# Side-chain swaps in a minibinder for limonene-1,2-epoxide hydrolase

A phenylalanine, set in a helix among polar and charged neighbors, was the most distinctive residue of this site on limonene-1,2-epoxide hydrolase from Pseudomonadota. All structures and outcomes here were predicted by computer, and none was tested experimentally.

Target: MSANVGRKQAGKEHRGNETAQAVALVREFFEATVATPEGFWNSFHAYFNDGTIWENVGLAQTIGPEEATNFARAFPVQFHHMRIEDLVLSGEGNRIHAERVDHFCRQDGTIILTVRALGVIEIEGGKIARWRDYFDTAGFLAAIGQQAG

Starting binder: MLSEEEVEEVVERLLEAETPEDFYRVLKENLKSEEDVRRFAKKLAEKAGKPFPEEAEEIFESLLKLYLRNKDLSSKGATAFGWAYAKKYRKQ

The 92-residue binder met the target through its fourth and fifth helices and the loop between them. Each mutant was built from, and compared with, the best design so far, called the reference. Swaps were always made in the binder.

## Asn70Tyr and Ser74Asn

With these two swaps, the binder was predicted to bind about as strongly as before. In the loop, Asn70 had hydrogen-bonded to the backbone of target Gln61; tyrosine both bonded to that residue and lay against it. Position 74 lost its packing on target Ala60, and binder Arg69 and Tyr85 also lost contacts, so gains and losses may have canceled. The reference stood.

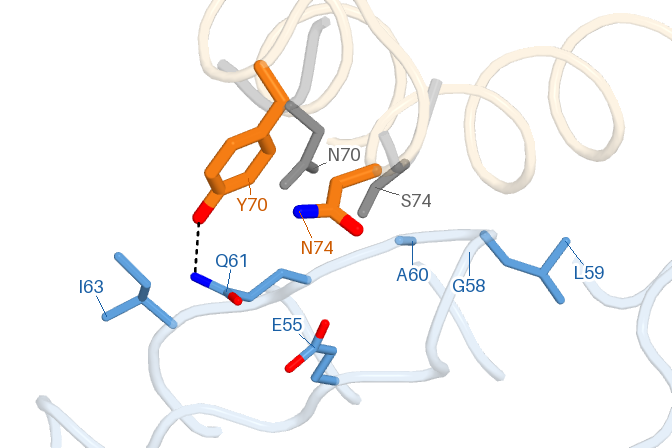
Ser74Asn and Asn70Tyr near target Leu59, Ala60 and Gln61, with old side chains gray, new ones orange and target residues blue. Each close-up shows one of several predicted models, with close polar atoms joined by dashes; the description keeps to bonds found in a majority of the models.

## Glu55Asp, Arg69Tyr, Phe81Leu and Lys88Pro

This set was notable for greatly impairing predicted binding, and no reliable complex emerged. Binder Glu55 and Arg69 had formed salt bridges with target Arg73 and Glu67, while Phe81 had nestled among target Phe71, Ala74, Phe75 and Phe140. Shortening the acid, removing the positive charge or losing the ring could each have mattered.

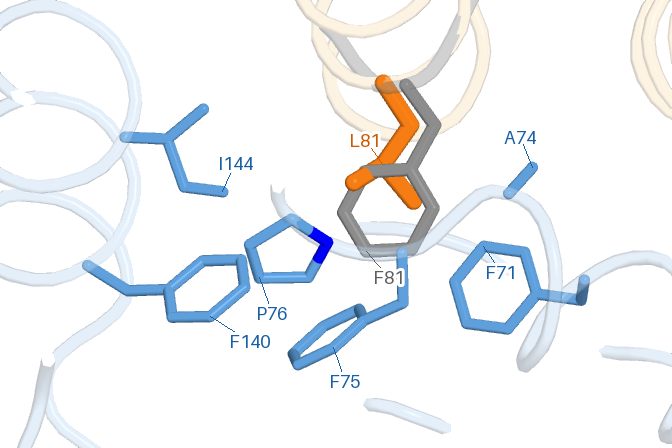
Phe81Leu beside target Phe71, Phe75 and Phe140.

## Glu55Asp, Glu58Met, Leu63Phe and Phe81Ile

These swaps signaled a large predicted loss of affinity, with the binder's placement uncertain. Methionine removed a negative charge near target Glu66, seemingly a sensible change. However, binder Leu63, which had rested on target Ala74, grew bulkier while position 81 shrank, perhaps spoiling the hydrophobic fit.

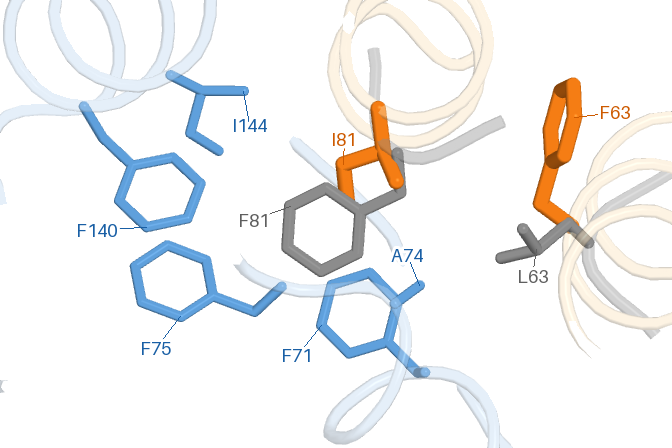
Phe81Ile and Leu63Phe near target Phe71, Ala74 and Phe75.

## Glu58Asp, Leu63Glu, Arg69Lys and Phe81Leu

Edited this way, the binder was expected to bind far more weakly, and it found no dependable position. Binder residues 58 and 69 kept their charges, but 63 brought a carboxylate to a nonpolar contact and 81 again lost its ring.

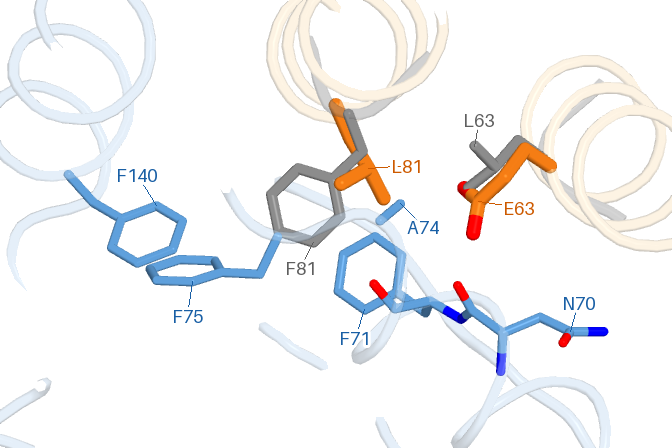
Phe81Leu and Leu63Glu, overlaid on the earlier design's pose, near target Phe71, Ala74 and Phe75.

## Leu63Glu, Ser74Asn, Lys76Arg and Lys88Pro

This combination was of interest because it weakened predicted binding. Binder Glu63 still lay on target Ala74, and Asn74 bonded to the backbone of target Gly58, but Arg76 lost the lysine's contact with target Leu141. Since the complex held together, neither Leu63Glu nor Lys88Pro seemed sufficient to explain the earlier collapses.

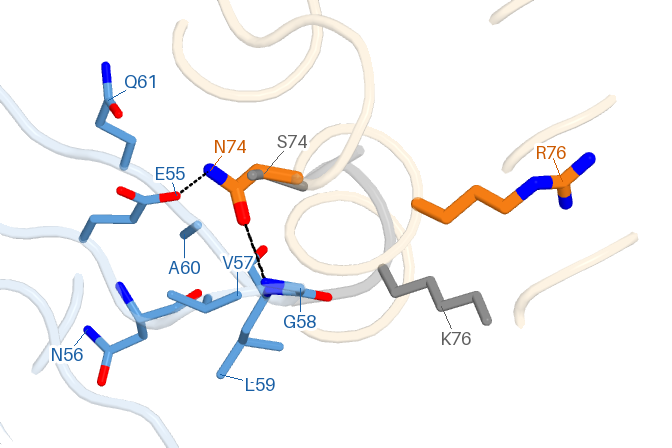
Ser74Asn and Lys76Arg beside target Gly58, Leu59 and Ala60.

## Glu58Phe, Leu63Lys, Ser74Asp and Lys88Ser

The forecast for these swaps was a steep drop in affinity, without a trustworthy pose. Charges replaced the binder side chains that had touched target Ala74 and Ala60, and an alanine's methyl group offers a charge no partner. That may have contributed, although glutamate at 63 had preserved a pose.

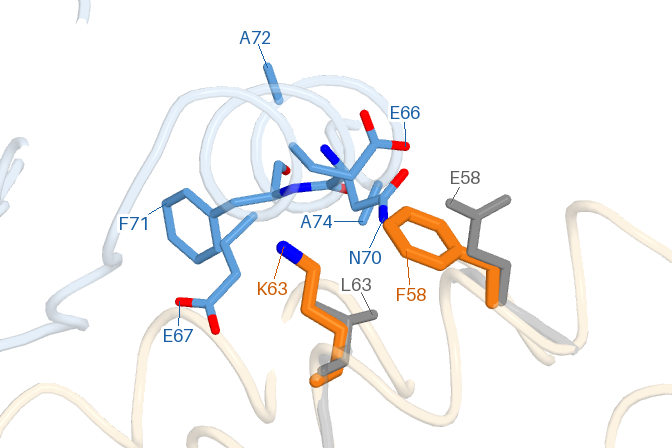
Glu58Phe and Leu63Lys, overlaid on the earlier design's pose, near target Glu66, Asn70 and Ala74.

## Ile59Arg, Leu66Phe, Ala80Arg and Tyr85Gln

Given these swaps, the binder was predicted to bind much less strongly and could not be placed reliably. Binder Ile59, Leu66 and Tyr85 had rested on target Asn70, Thr62 and Ala74, respectively, and Ala80 had grazed target Leu141. Three of the replacements were charged or strongly polar, plausibly costly to bury.

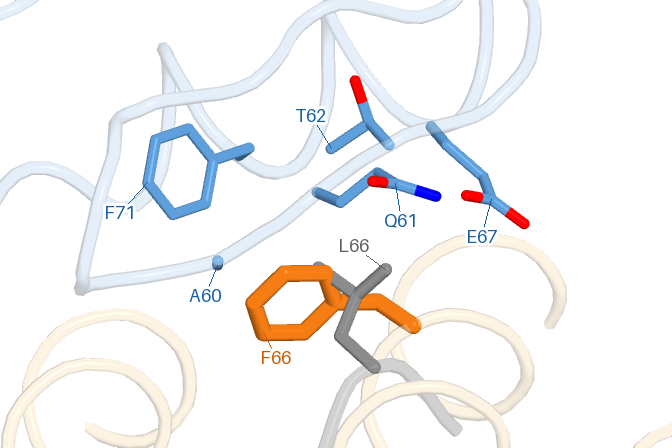
Leu66Phe near target Thr62, Glu67 and Phe71.

## Glu34Ala, Ile59Val, Asn70Tyr and Lys88Arg

These swaps merited attention because they improved predicted binding, and all four entered the reference. Binder Lys88 had only brushed target Val77. Arginine, whose guanidinium can donate several hydrogen bonds, reached the backbone of target Arg73 and Phe75 and lay against Gln78.

Binder Val59 touched target Arg73 as well as Asn70, Tyr70 repeated its contacts with target Gln61, and position 34 stayed off the interface. Binder Arg69 lost its backbone hydrogen bond. The new bonds from Arg88 were an attractive explanation, but no mutant isolated them.

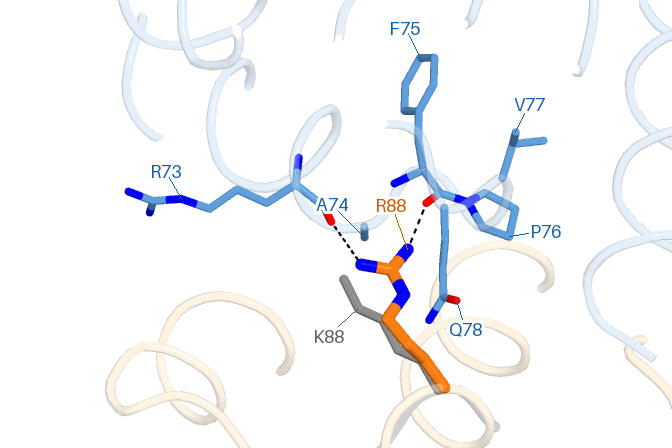
Lys88Arg beside target Arg73, Phe75 and Gln78.

## Leu66Ile and Ser74Asn

This pair signaled a predicted gain in affinity and was carried forward. Binder Ile66 touched target Thr62 more lightly than leucine had, and Asn74, like the serine, only skimmed target Leu59 and Ala60. Those contacts did not explain the gain. A subtle reseating may have, since binder Glu58 gained a backbone hydrogen bond to target Asn70 and binder Ser62 now met target Glu67.

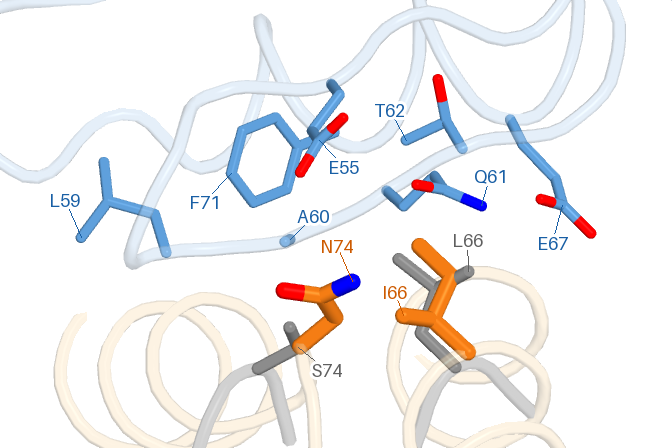
Ser74Asn and Leu66Ile near target Leu59, Ala60 and Thr62.

## Glu58Tyr and Phe81Trp

With this pair, the binder was expected to bind far less strongly. Binder Tyr58 kept the backbone bond and removed the like charge near target Glu66. Trp81 retained most of the phenylalanine's partners, traded target Ile144 for Leu59 and hydrogen-bonded to the backbone of target Phe71. These apparently good contacts left the loss unexplained, though the larger indole may have fitted poorly.

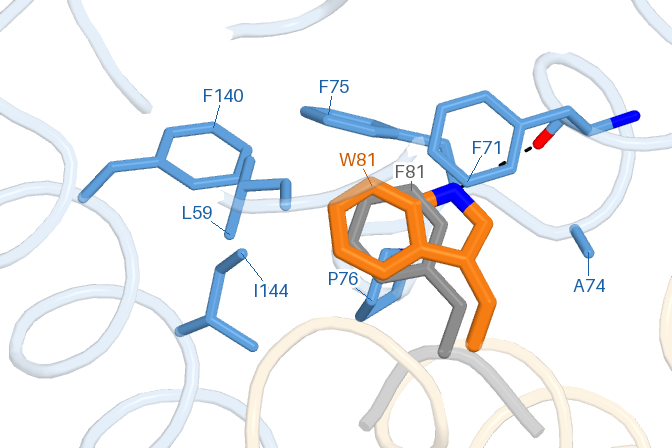
Phe81Trp among target Leu59, Phe71, Phe75 and Phe140.

## Glu58Arg, Ile66Asp, Gly77Ala and Phe81Val

This set was notable for sharply reducing predicted binding, leaving no credible complex. Binder Gly77 had made a backbone-to-backbone hydrogen bond with target Leu59, an approach that a methyl group might obstruct. Binder Asp66 also put an acid near target Glu67, and Val81 offered much less surface than the ring.

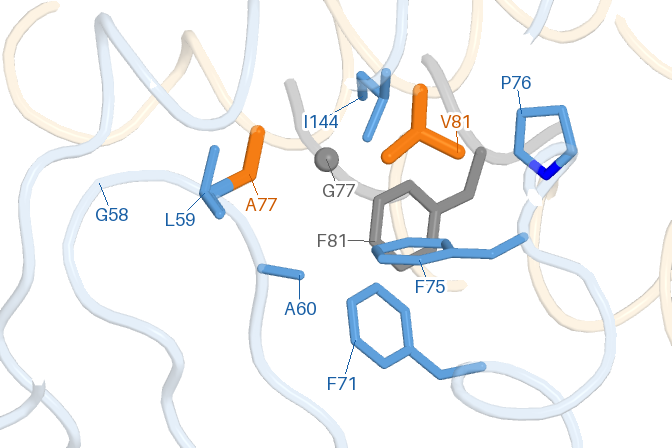
Phe81Val and Gly77Ala near target Leu59, Phe71 and Phe75.

## Ile66Lys and Phe81Ile

The forecast for this pair was a large affinity loss, with the pose unresolved. Binder Ile66 had made only light contacts, whereas Phe81 had been surrounded by nonpolar target residues. Branched isoleucine probably could not replace a flat ring there, although the new lysine might have shared responsibility.

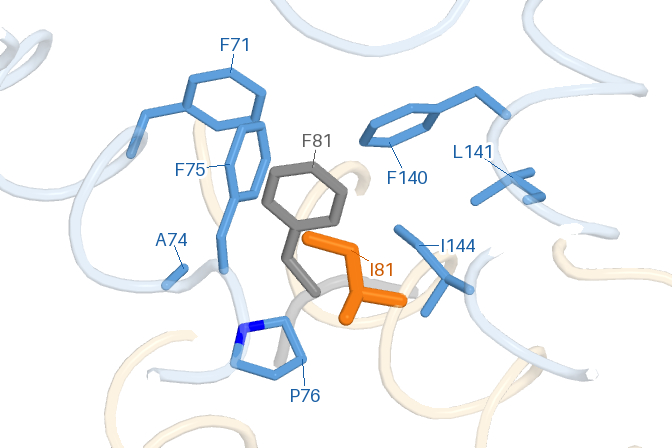
Phe81Ile among target Phe71, Phe75, Phe140 and Ile144.

## Arg38Lys and Ala45Gly

Carrying these swaps, the binder was predicted to bind roughly as well as the reference, which was retained. Both positions lay in the binder's third helix and made no lasting contact with the target before or after.

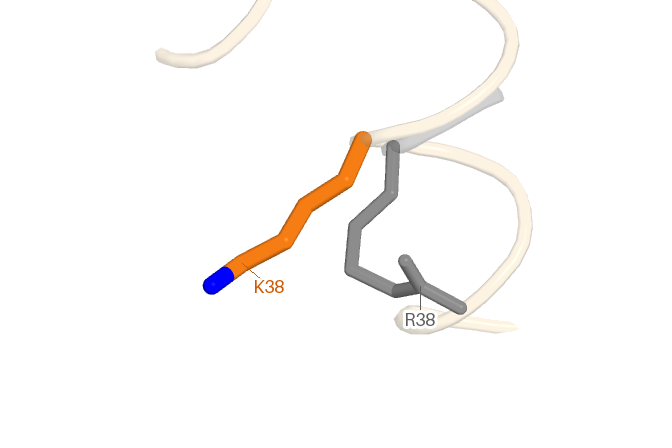
Arg38Lys, with no target residue close enough to draw.

## Arg69Glu and Arg88Lys

This pair was of interest because it severely impaired predicted binding, and the docking became uncertain. Binder Arg69 had lain on target Ile63 and paired with Glu67, so reversing its charge probably turned attraction into repulsion. Returning to lysine at 88 also removed the guanidinium that had bonded to the target backbone.

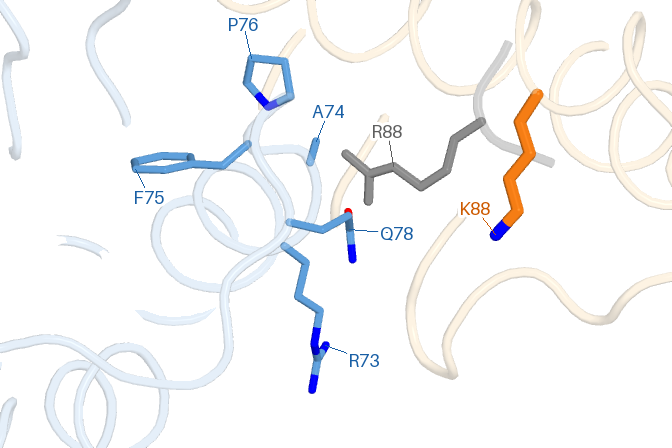
Arg88Lys, overlaid on the earlier design's pose, beside target Arg73, Ala74 and Phe75.

## Asn74Val and Ala80Leu

These swaps signaled a steep predicted fall in affinity, with no convincing placement. Binder Asn74 had skimmed the target around Leu59 and Ala60, and Ala80 had grazed target Leu141 and Ile144. Valine cannot hydrogen-bond through its side chain and leucine needs more room, but such faint contacts did not identify the cause.

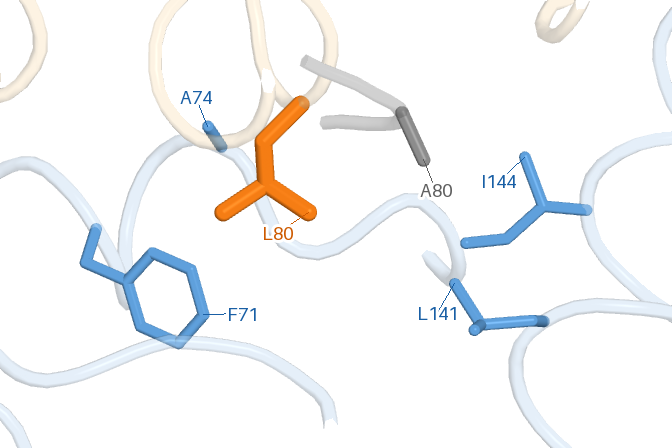
Ala80Leu, overlaid on the earlier design's pose, near target Leu141 and Ile144.

## Leu63Val, Lys76Gln, Ala78Phe and Trp83Ser

So modified, the binder was expected to bind much more weakly and lacked a dependable pose. Binder Leu63 had covered target Phe71 and Ala74, Lys76 had bonded backbone to backbone with target Leu59, and Trp83 had rested on target Ile144, Gly145 and Ala148. Valine and serine gave up hydrophobic surface, while Phe78 may have crowded target Leu59 and Phe71.

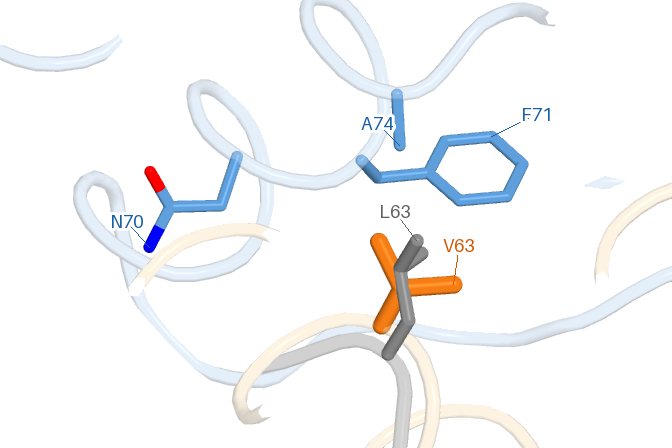
Leu63Val near target Asn70, Phe71 and Ala74.

## Arg69Phe and Tyr85Phe

This pair drew attention by greatly weakening predicted binding, again with placement in doubt. Binder position 85 kept the ring that had touched target Ala74, losing only a hydroxyl. Position 69 could no longer form a salt bridge with target Glu67, which seemed the likelier cause.

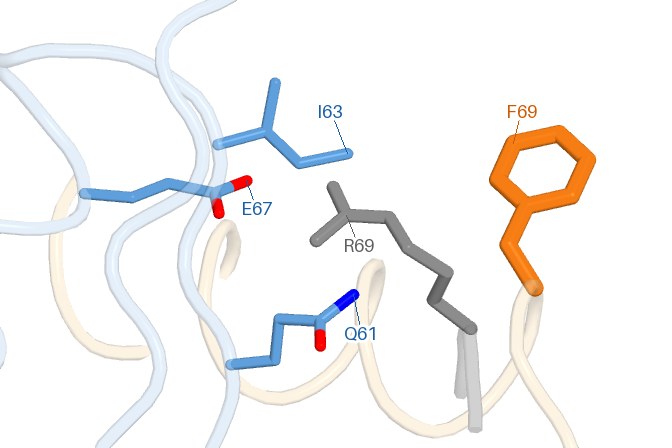
Arg69Phe, overlaid on the earlier design's pose, beside target Gln61, Ile63 and Glu67.

## Asp22Glu, Asp72Gly, Ala78Val and Ala80Leu

The forecast for these swaps was a gain in affinity, and the mutant became the reference. Binder Leu80 settled against target Pro76 and Ile144, apparently filling space that alanine had left, while Phe81 let go of target Phe140 and Ile144. Binder Val78 made only glancing contacts, and positions 22 and 72 made no steady ones.

Ala80Leu had fared badly alongside Asn74Val. Either that valine had been the problem, or the leucine needed its new companion swaps.

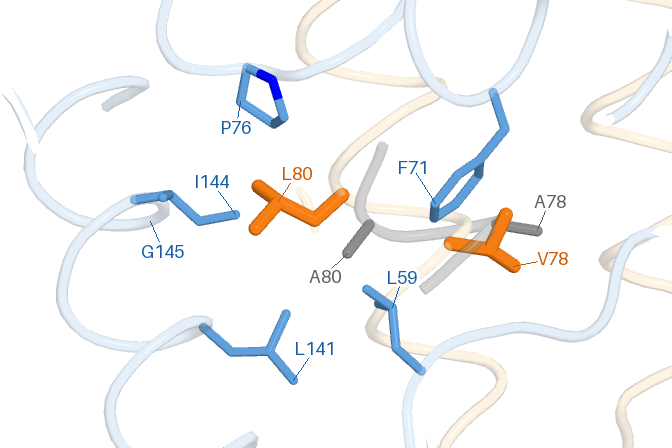
Ala80Leu and Ala78Val near target Leu59, Phe71, Pro76 and Ile144.

## What the predictions favored

This last mutant was the best overall, with a confidently modeled interface and far better predicted binding than the starting design.

Final binder: MLSEEEVEEVVERLLEAETPEEFYRVLKENLKSAEDVRRFAKKLAEKAGKPFPEEAEEVFESLLKIYLRYKGLNSKGVTLFGWAYAKRYRKQ

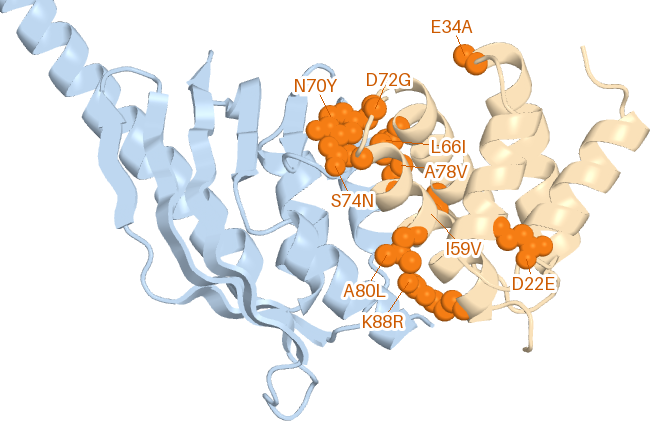
The whole final complex, with the target pale blue, the binder pale orange and side chains that differ from the start as orange spheres.

The predictions favored a hydrophobic center, with binder Phe81 against target Phe71, Ala74, Phe75 and Pro76, supported by Leu63, Leu80 and Tyr85. Around it they favored arginine at binder position 69 to pair with target Glu67, and arginine at 88 to bond to the backbone of target Arg73 and Phe75. Modest aliphatic side chains suited binder positions 59 and 66, and a small polar one suited 74, near target Gly58.

They disfavored every mutant that replaced binder Phe81, whether with an aliphatic residue or tryptophan, and every one that replaced Arg69 or Leu63. New charges at nonpolar contacts also fared poorly. Because swaps always came in groups, these preferences remained inferences about each position.